The target was a copper-transporting P-type ATPase from Poriferisphaera corsica, a member of a family that pumps copper across membranes. The sequence used may represent just one domain.

Target sequence: MVCGEASVVMKGCKISLLGEGIKEFVMSTVVIKISGMKCEGCVGEVQARLSKVRGVRTAVVDLASCEASVQIEDGVADVDMLMAVVKDAGFDAAPAFGS

The site combined a helix, a neighbouring strand and the loops around them. The binder was a 122-residue nanobody, numbered here sequentially along its chain rather than by an antibody scheme.

Starting design: QVQLQESGGGSVQAGGSLKLSCAASGRTDSIIAMGWFRQAPGQDREFVATIYDGYTPPYADSVKGRFTISRDNAKNTGYLQMNSLKPEDTAVYYCAAMERYYYYPYHYETYWGQGTQVTVSS

Computed backbone of the complex, before any changes:
Amino acid sequence: MVCGEASVVMKGCKISLLGEGIKEFVMSTVVIKISGMKCEGCVGEVQARLSKVRGVRTAVVDLASCEASVQIEDGVADVDMLMAVVKDAGFDAAPAFGS
Amino acid sequence: QVQLQESGGGSVQAGGSLKLSCAASGRTDSIIAMGWFRQAPGQDREFVATIYDGYTPPYADSVKGRFTISRDNAKNTGYLQMNSLKPEDTAVYYCAAMERYYYYPYHYETYWGQGTQVTVSS
Repeated sequence: MVCGEASVVMKGCKISLLGEGIKEFVMSTVVIKISGMKCEGCVGEVQARLSKVRGVRTAVVDLASCEASVQIEDGVADVDMLMAVVKDAGFDAAPAFGS
Repeated sequence: QVQLQESGGGSVQAGGSLKLSCAASGRTDSIIAMGWFRQAPGQDREFVATIYDGYTPPYADSVKGRFTISRDNAKNTGYLQMNSLKPEDTAVYYCAAMERYYYYPYHYETYWGQGTQVTVSS
């Protein structure tokens, strides 16, 4: 047994009860600006695809802002993985900068 | 740490052109994206363009066809070529860079320049 059999999942942190040490996971929010998204069907498809990526906790795609806001387990998912999903869905995209 | 220094701003007549530069220094090999934003007096900061290597850059609708973002990785410098400038393009232009930390804890950091003034007179 390498990982905790009872874990308390907290925002940006995971605590193992196995006594081998506390393993911290950093949760990050990645925002992606998406070009060419014009309909609710496109939004739903992009959101569904992003949600299936390993390491993605949540993905919300907003048509009005043309942005995807994606919470990831940093180190498991990354920006390149998310960008590839959006490109494969047929849209141009780039990481959006934080406010 | 990454430091960003914008240059190339100034005053120009409508219809003119300017090329902004954003020189990055410090730990520049971890920069994965660069962007340009602008803020006119009394307005919120507005997205202009972002470049992420290997992908077509998105632009704000107000600048499409007139502005071109580019990046020279060897010089660690981003650029914004601004053509057919209009008085409504008057703003402070900010460079941004996104760094990927490859050491635990893995995360993304955003760095901002201090801005460069662009003034377009009619």

The target's helix presented V79, D80, M83 and K87, while its strand ran through A93, A94 and P95 towards F97 near the C-terminus. The nanobody covered this surface with its three binding loops, CDR1 to CDR3, and part of its framework. All structures and binding effects described here came from computer prediction, not from laboratory measurement. Each trial altered the baseline, meaning the best design up to that point.

Trial 1 made the swap Y106H in CDR3, and the binder was predicted to hold the target more firmly. The tyrosine had rested against the target's D74 and G75. Histidine stayed beside D74 and added a hydrogen bond to it involving the backbone, while the binder's I32 lost touch with the target's V79. A smaller, more polar ring may have suited this acidic loop. Y106H entered the baseline.

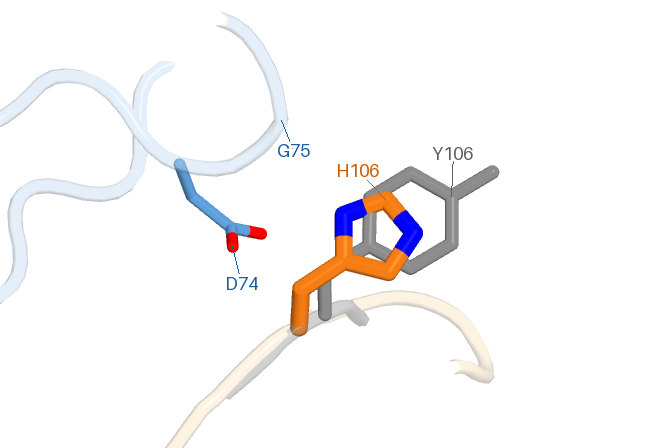
Y106H beside the target's D74 and G75, with the old side chain in gray, the new one in orange and target residues in blue. In every panel, a dashed line is a polar contact in that particular model; the text goes by what most predictions agree on, which may be fewer bonds.

Trial 2 tested T110E, also in CDR3, and by the model's reckoning the variant was a stronger binder than the baseline. Threonine had simply lain against the target's F97. Glutamate kept that contact and reached far enough to hydrogen-bond with the backbone of the target's G98. This apparently outweighed the loss of the bond made by the binder's H106 and of the contact between its Y108 and the target's V30. The swap was kept.

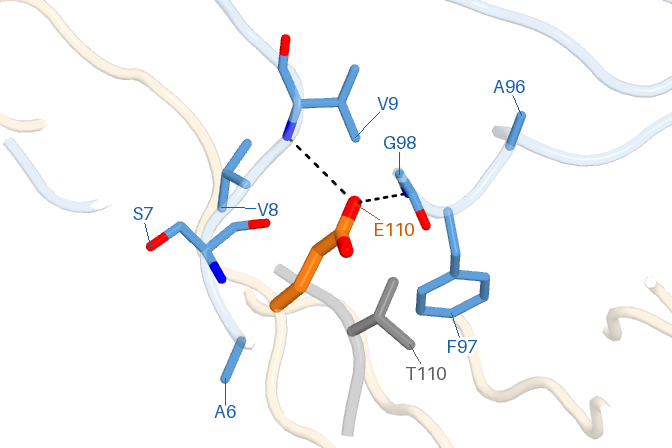
T110E with the target's A96, F97 and G98 and the segment from A6 to V9.

Trial 3 introduced M98L in CDR3, and predicted binding worsened sharply. Leucine touched the target's P95 and F97 just as methionine had, and the binder even gained contacts elsewhere, so the contacts alone did not explain the drop. Possibly the branched leucine could not follow a surface that the slender, flexible methionine fitted closely. The baseline kept M98.

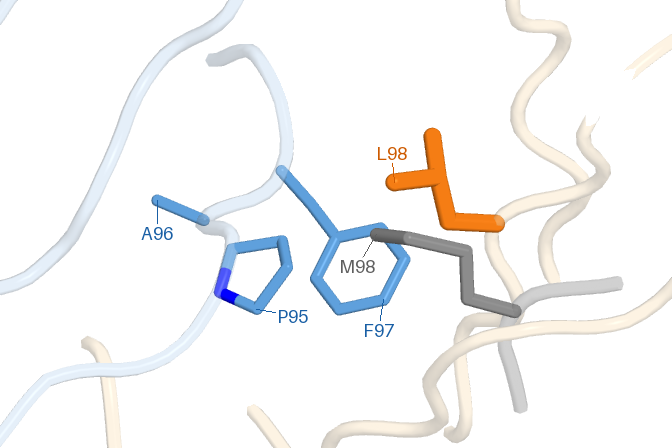
M98L next to the target's P95, A96 and F97.

In trial 4, with M98G, the binder was predicted to hold the target far less firmly. The model could no longer place it with confidence, so no new contacts could be read. Glycine removed the side chain that had covered the target's P95 and F97, presumably leaving a gap and loosening CDR3. The swap was discarded.

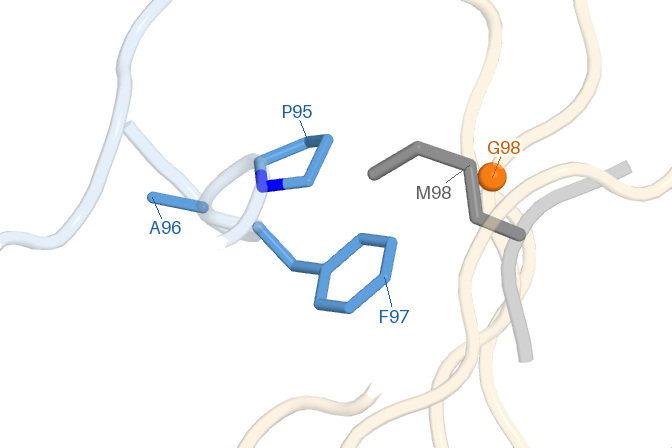
M98G with the target's P95, A96 and F97.

Trial 5 tried Y55F in CDR2, giving a much weaker binder than the baseline by the model's reckoning. Tyrosine had lain on the target's helix at M83 and K87. Phenylalanine sat instead against the target's S35, D92, A93 and A94, in a shifted pose where the binder's Y52 lost its hydrogen bond to the target's D80. The missing hydroxyl may have helped keep the ring at the helix's polar edge, although it had shown no hydrogen bond to the target. Y55 stayed.

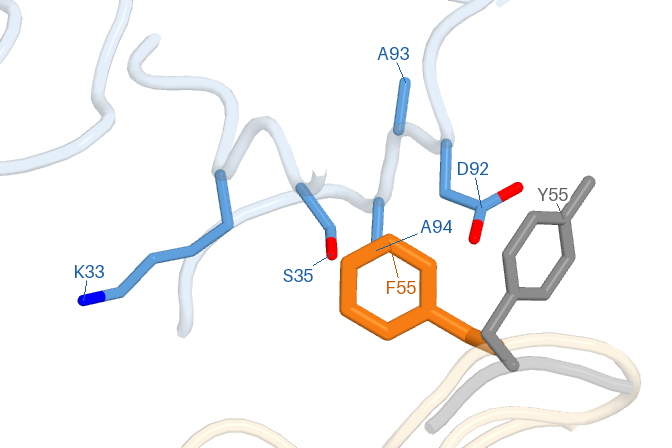
Y55F near the target's K33, S35 and D92 to A94, with the old binder laid onto the new pose.

Trial 6 combined T50R and Y59R in CDR2, and computed binding worsened greatly. T50 had sat against the target's A94 and F97, whereas Y59 had only grazed its S35. The variant had no reliable placement on the target. A long, charged arginine would plausibly fit poorly at the nonpolar contact made by position 50, but the trial could not apportion blame between the swaps. Neither was kept.

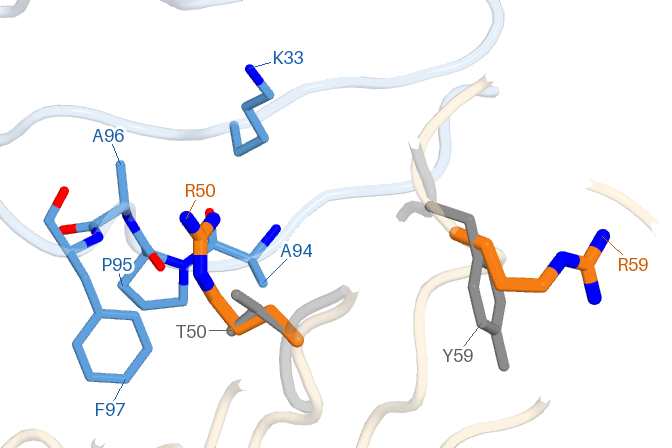
T50R and Y59R near the target's K33 and A94 to F97, with the variant laid onto the earlier design's pose.

With Y108H in CDR3, the binder of trial 7 was expected to hold the target about as firmly as before. Tyrosine had touched the target's M10 and V79, while histidine found no consistent partner. Those contacts therefore seemed to contribute little. With no clear gain, the baseline retained Y108.

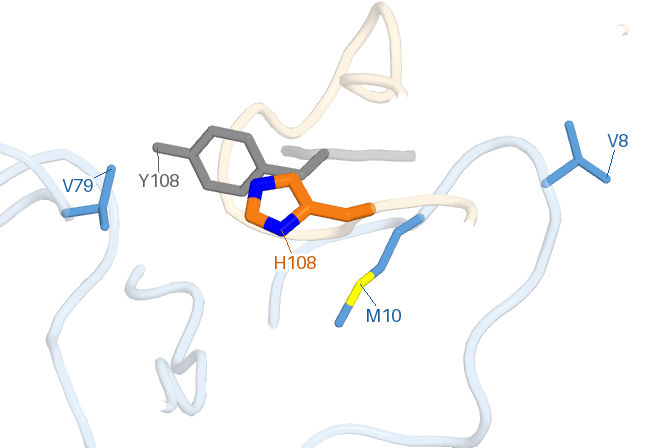
Y108H with the target's V8, M10 and V79.

Trial 8 made Y52A in CDR2, which the model rated a far weaker binder than the baseline. Tyrosine had done two jobs: its ring lay against the target's M83, A94 and P95, and it hydrogen-bonded to the target's D80. Alanine merely brushed P95. The likely cost was the loss of a bridge between helix and strand, which new contacts from the binder's A33 and H106 did not offset. The swap was rejected.

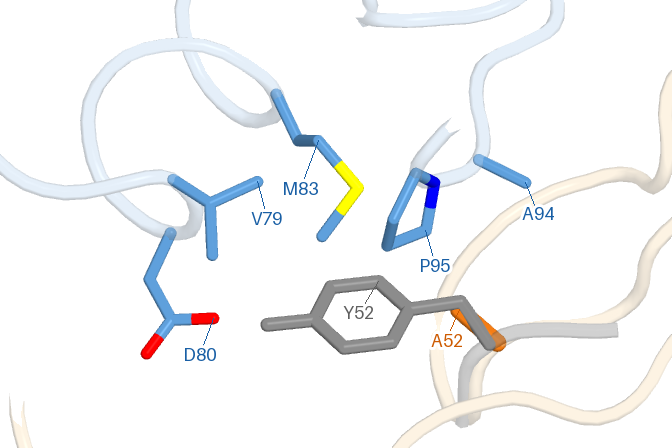
Y52A among the target's V79, D80, M83, A94 and P95.

Trial 9 tested P58G in CDR2, and modelled binding worsened markedly. Proline had rested on the target's A93 and A94. Glycine made no lasting contact, and the binder adopted a different pose. Proline offers both a compact nonpolar ring and a constrained backbone, and losing either could have unsettled the loop. P58 remained.

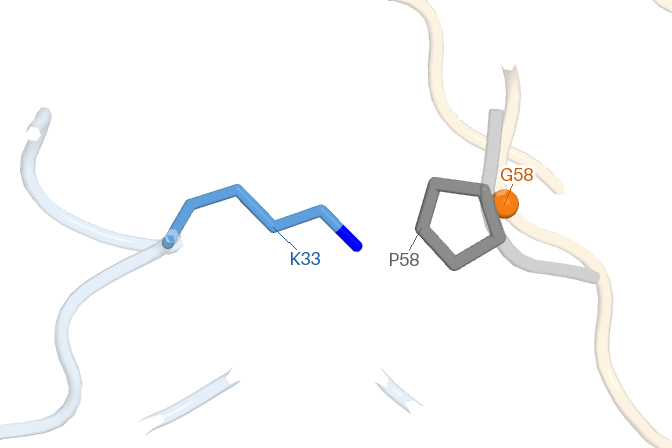
P58G near the target's K33, with the old binder laid onto the new pose.

Trial 10 brought T56N into CDR2, and the binder was predicted to grip the target more firmly. Both residues lay against the target's D92, and the visible gain came elsewhere, in a hydrogen bond from the binder's H107 to the target's S28. The local contacts did not account for the result, though a polar residue without threonine's branch next to the backbone may have eased the loop's shape. T56N joined the baseline.

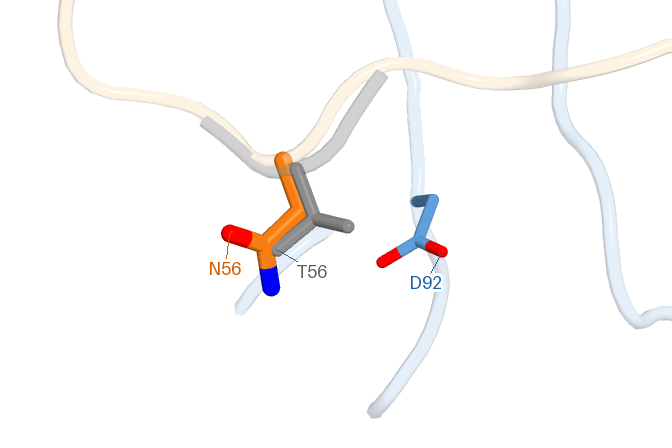
T56N beside the target's D92.

Trial 11 tried Y104R in CDR3, and by the model's reckoning the variant was about as good a binder as the baseline. Tyrosine had only skimmed the target's D74, and arginine formed no stable contact despite its complementary charge. The bond between the binder's H107 and the target's S28 disappeared at no evident cost, suggesting that both binder positions were peripheral. The baseline was unchanged.

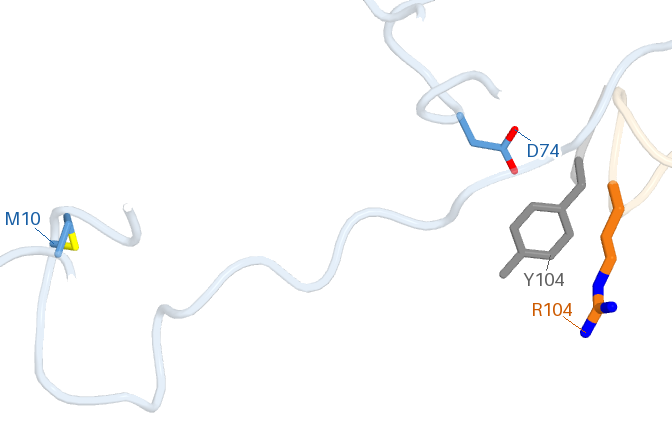
Y104R with the target's M10 and D74.

Trial 12 repeated M98L on the baseline that now carried N56, and predicted binding worsened steeply. Leucine again met the target's P95 and F97, but the pose shifted. The binder's Y104 and P105 picked up the target's V26, while its H106 left the target's D78 and its H107 left S28. A large penalty in both backgrounds pointed to a poor fit of leucine itself, and M98 was retained.

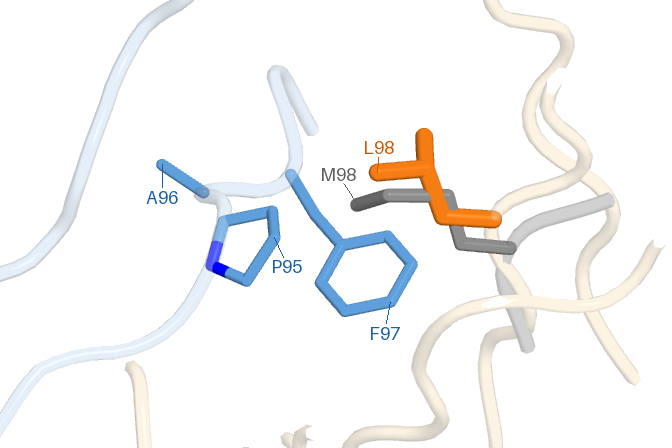
M98L against the target's P95, A96 and F97.

In trial 13, with Y55S, the binder was computed to hold the target less firmly. Serine gave up tyrosine's contacts with the target's M83 and K87 and hardly reached its A93. Taken with Y55F, this suggested that neither a hydroxyl nor a ring sufficed alone. Serine's penalty was the milder one, perhaps because it had no ring to settle in a competing position. It was not kept.

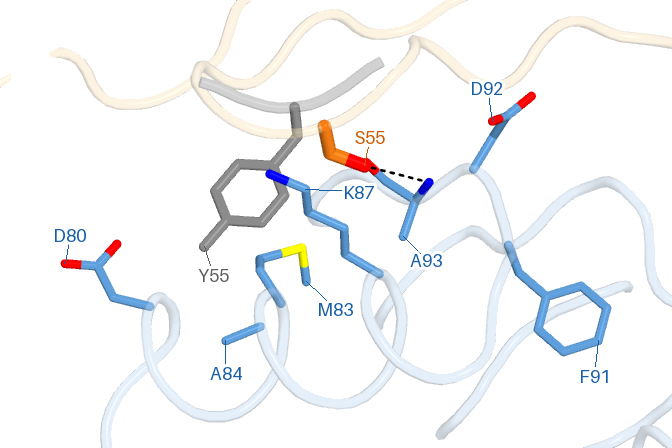
Y55S with the target's D80, M83, A84, K87 and F91 to A93.

Trial 14 made T50V in CDR2, which the model judged about as good a binder as the baseline. Valine has nearly the shape of threonine, with a methyl replacing the hydroxyl, and it preserved the contacts with the target's A94 and F97. Some CDR3 contacts were exchanged for others. Size and shape evidently mattered more at position 50 than the hydroxyl did. The baseline kept threonine.

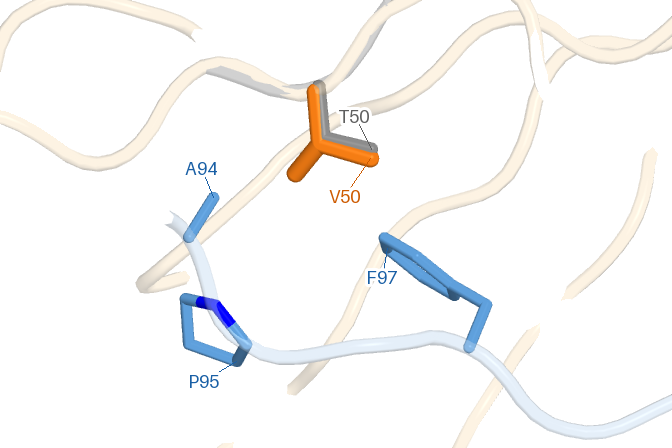
T50V beside the target's A94, P95 and F97.

Trial 15 tested M98F, and computed binding worsened severely. Phenylalanine touched the target's P95 and F97 as methionine had, so the identity of the partners again explained nothing. Since glycine, leucine and phenylalanine had all fared badly, the position probably needed a side chain that filled the space yet could bend to fit it. Methionine stayed.

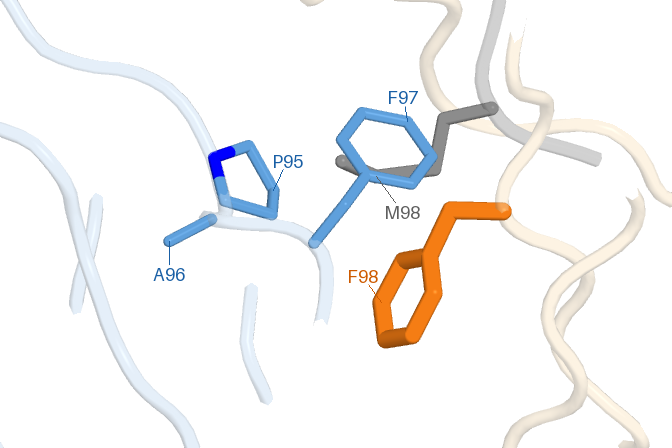
M98F alongside the target's P95, A96 and F97.

With E110Y, the binder of trial 16 was predicted to hold the target much less firmly. Tyrosine still lay against the target's F97 but lacked glutamate's hydrogen bond to the backbone of the target's G98. New contacts from the binder's A33 and T50 did not compensate. Both threonine and tyrosine had thus touched F97 without that bond and done worse than glutamate, which supported the bond as the useful feature. E110 was retained.

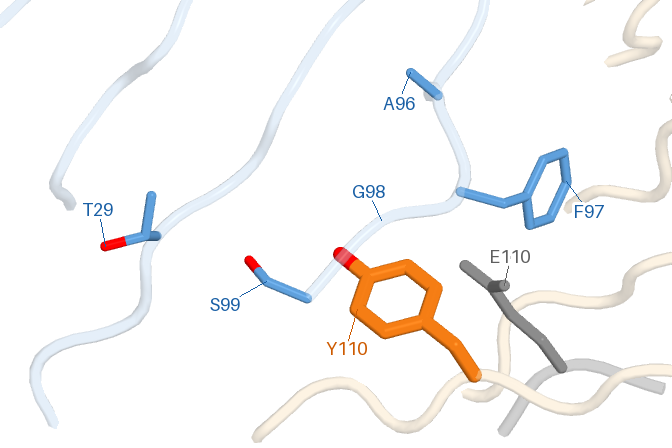
E110Y with the target's T29 and A96 to S99.

Trial 17 paired A33V in CDR1 with Y104R in CDR3, and by the model's reckoning the variant was a stronger binder than the baseline. Alanine had scarcely reached the target's F97, whereas valine pressed against both P95 and F97. R104 again had no regular partner. The binder's N56 gained a backbone-to-backbone hydrogen bond with the target's A93, and its H107 lost the bond to S28. Because Y104R alone had been neutral on this same baseline, valine filling spare room was the likelier cause, though A33V was not tested alone. Both swaps were carried forward.

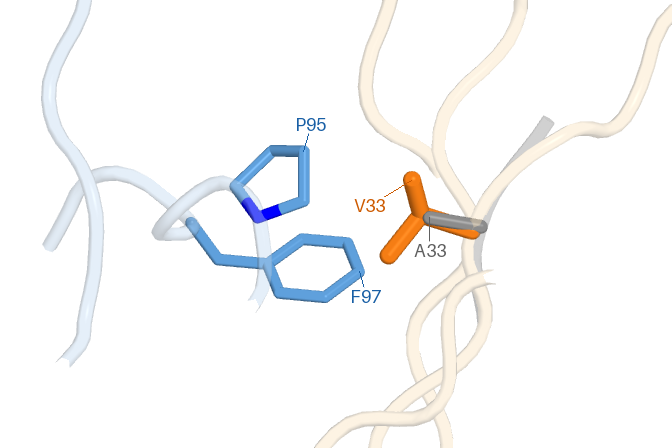
A33V against the target's P95 and F97.

Trial 18 introduced N56S, and predicted binding held roughly level. Serine preserved asparagine's contact with the target's D92 and its backbone bond to the target's A93, and added a hydrogen bond to D92. That bond brought no clear benefit, perhaps because water competes well for an exposed aspartate. The baseline kept N56.

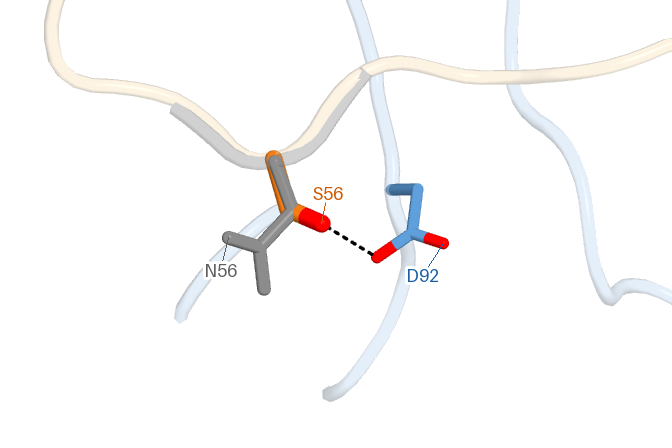
N56S next to the target's D92.

In trial 19, with P58V, the binder was expected to hold the target far less firmly. Proline had covered the target's D92, A93 and A94, but valine lost A94, and the binder's N56 lost its backbone bond to A93. New hydrogen bonds from the binder's N56 and K64 to the target's D92 and S35, respectively, did not make up for this. Together with P58G, the result suggested that proline's ring both fitted the strand and shaped CDR2. The swap was dropped.

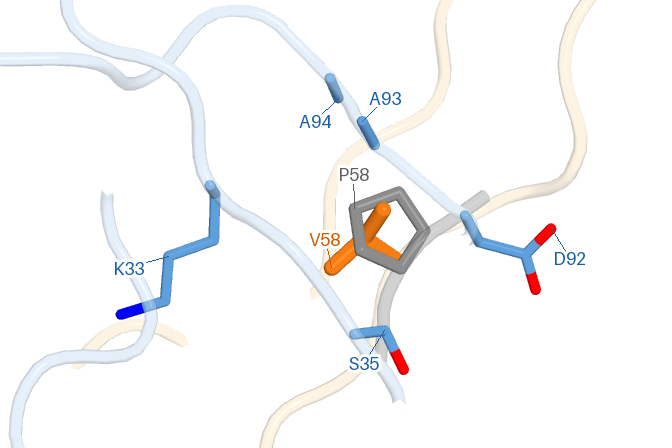
P58V with the target's K33, S35 and D92 to A94.

The best design overall came from trial 17 and carried A33V, T56N, Y104R, Y106H and T110E. Its interface was modelled with confidence, and it was predicted to bind far better than the starting design.

Final design: QVQLQESGGGSVQAGGSLKLSCAASGRTDSIIVMGWFRQAPGQDREFVATIYDGYNPPYADSVKGRFTISRDNAKNTGYLQMNSLKPEDTAVYYCAAMERYYYRPHHYEEYWGQGTQVTVSS

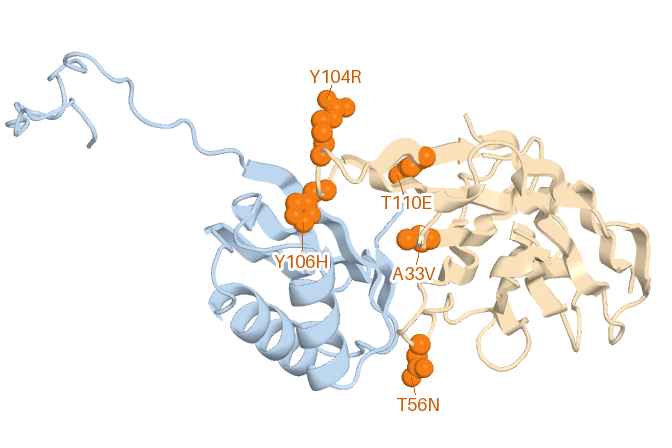
The whole final complex, with the target in pale blue, the binder in pale orange and side chains that differ from the start as orange spheres.

The predictions favored a binder that fitted closely around the target's P95 and F97. This meant flexible methionine at binder position 98, compact threonine or valine at 50 and probably valine at 33, with the binder's F37, A96 and W112 also surrounding F97. Glutamate at 110 extended the grip to the backbone of the target's G98. In CDR2, the model preferred tyrosine at 52 to reach the target's D80, M83 and P95, tyrosine at 55 for its M83 and K87, and proline at 58 along its D92 to A94. Polar asparagine or serine suited position 56, and histidine suited 106 beside the target's acidic D74 and D78.

Binder positions 104 and 108 tolerated the swaps tried. The changes to avoid, on these predictions, were leucine, phenylalanine or glycine at 98, tyrosine at 110, arginines at 50 and 59 together, and giving up Y52, Y55 or P58. Extra contacts at the margins did not rescue designs that disturbed these central positions.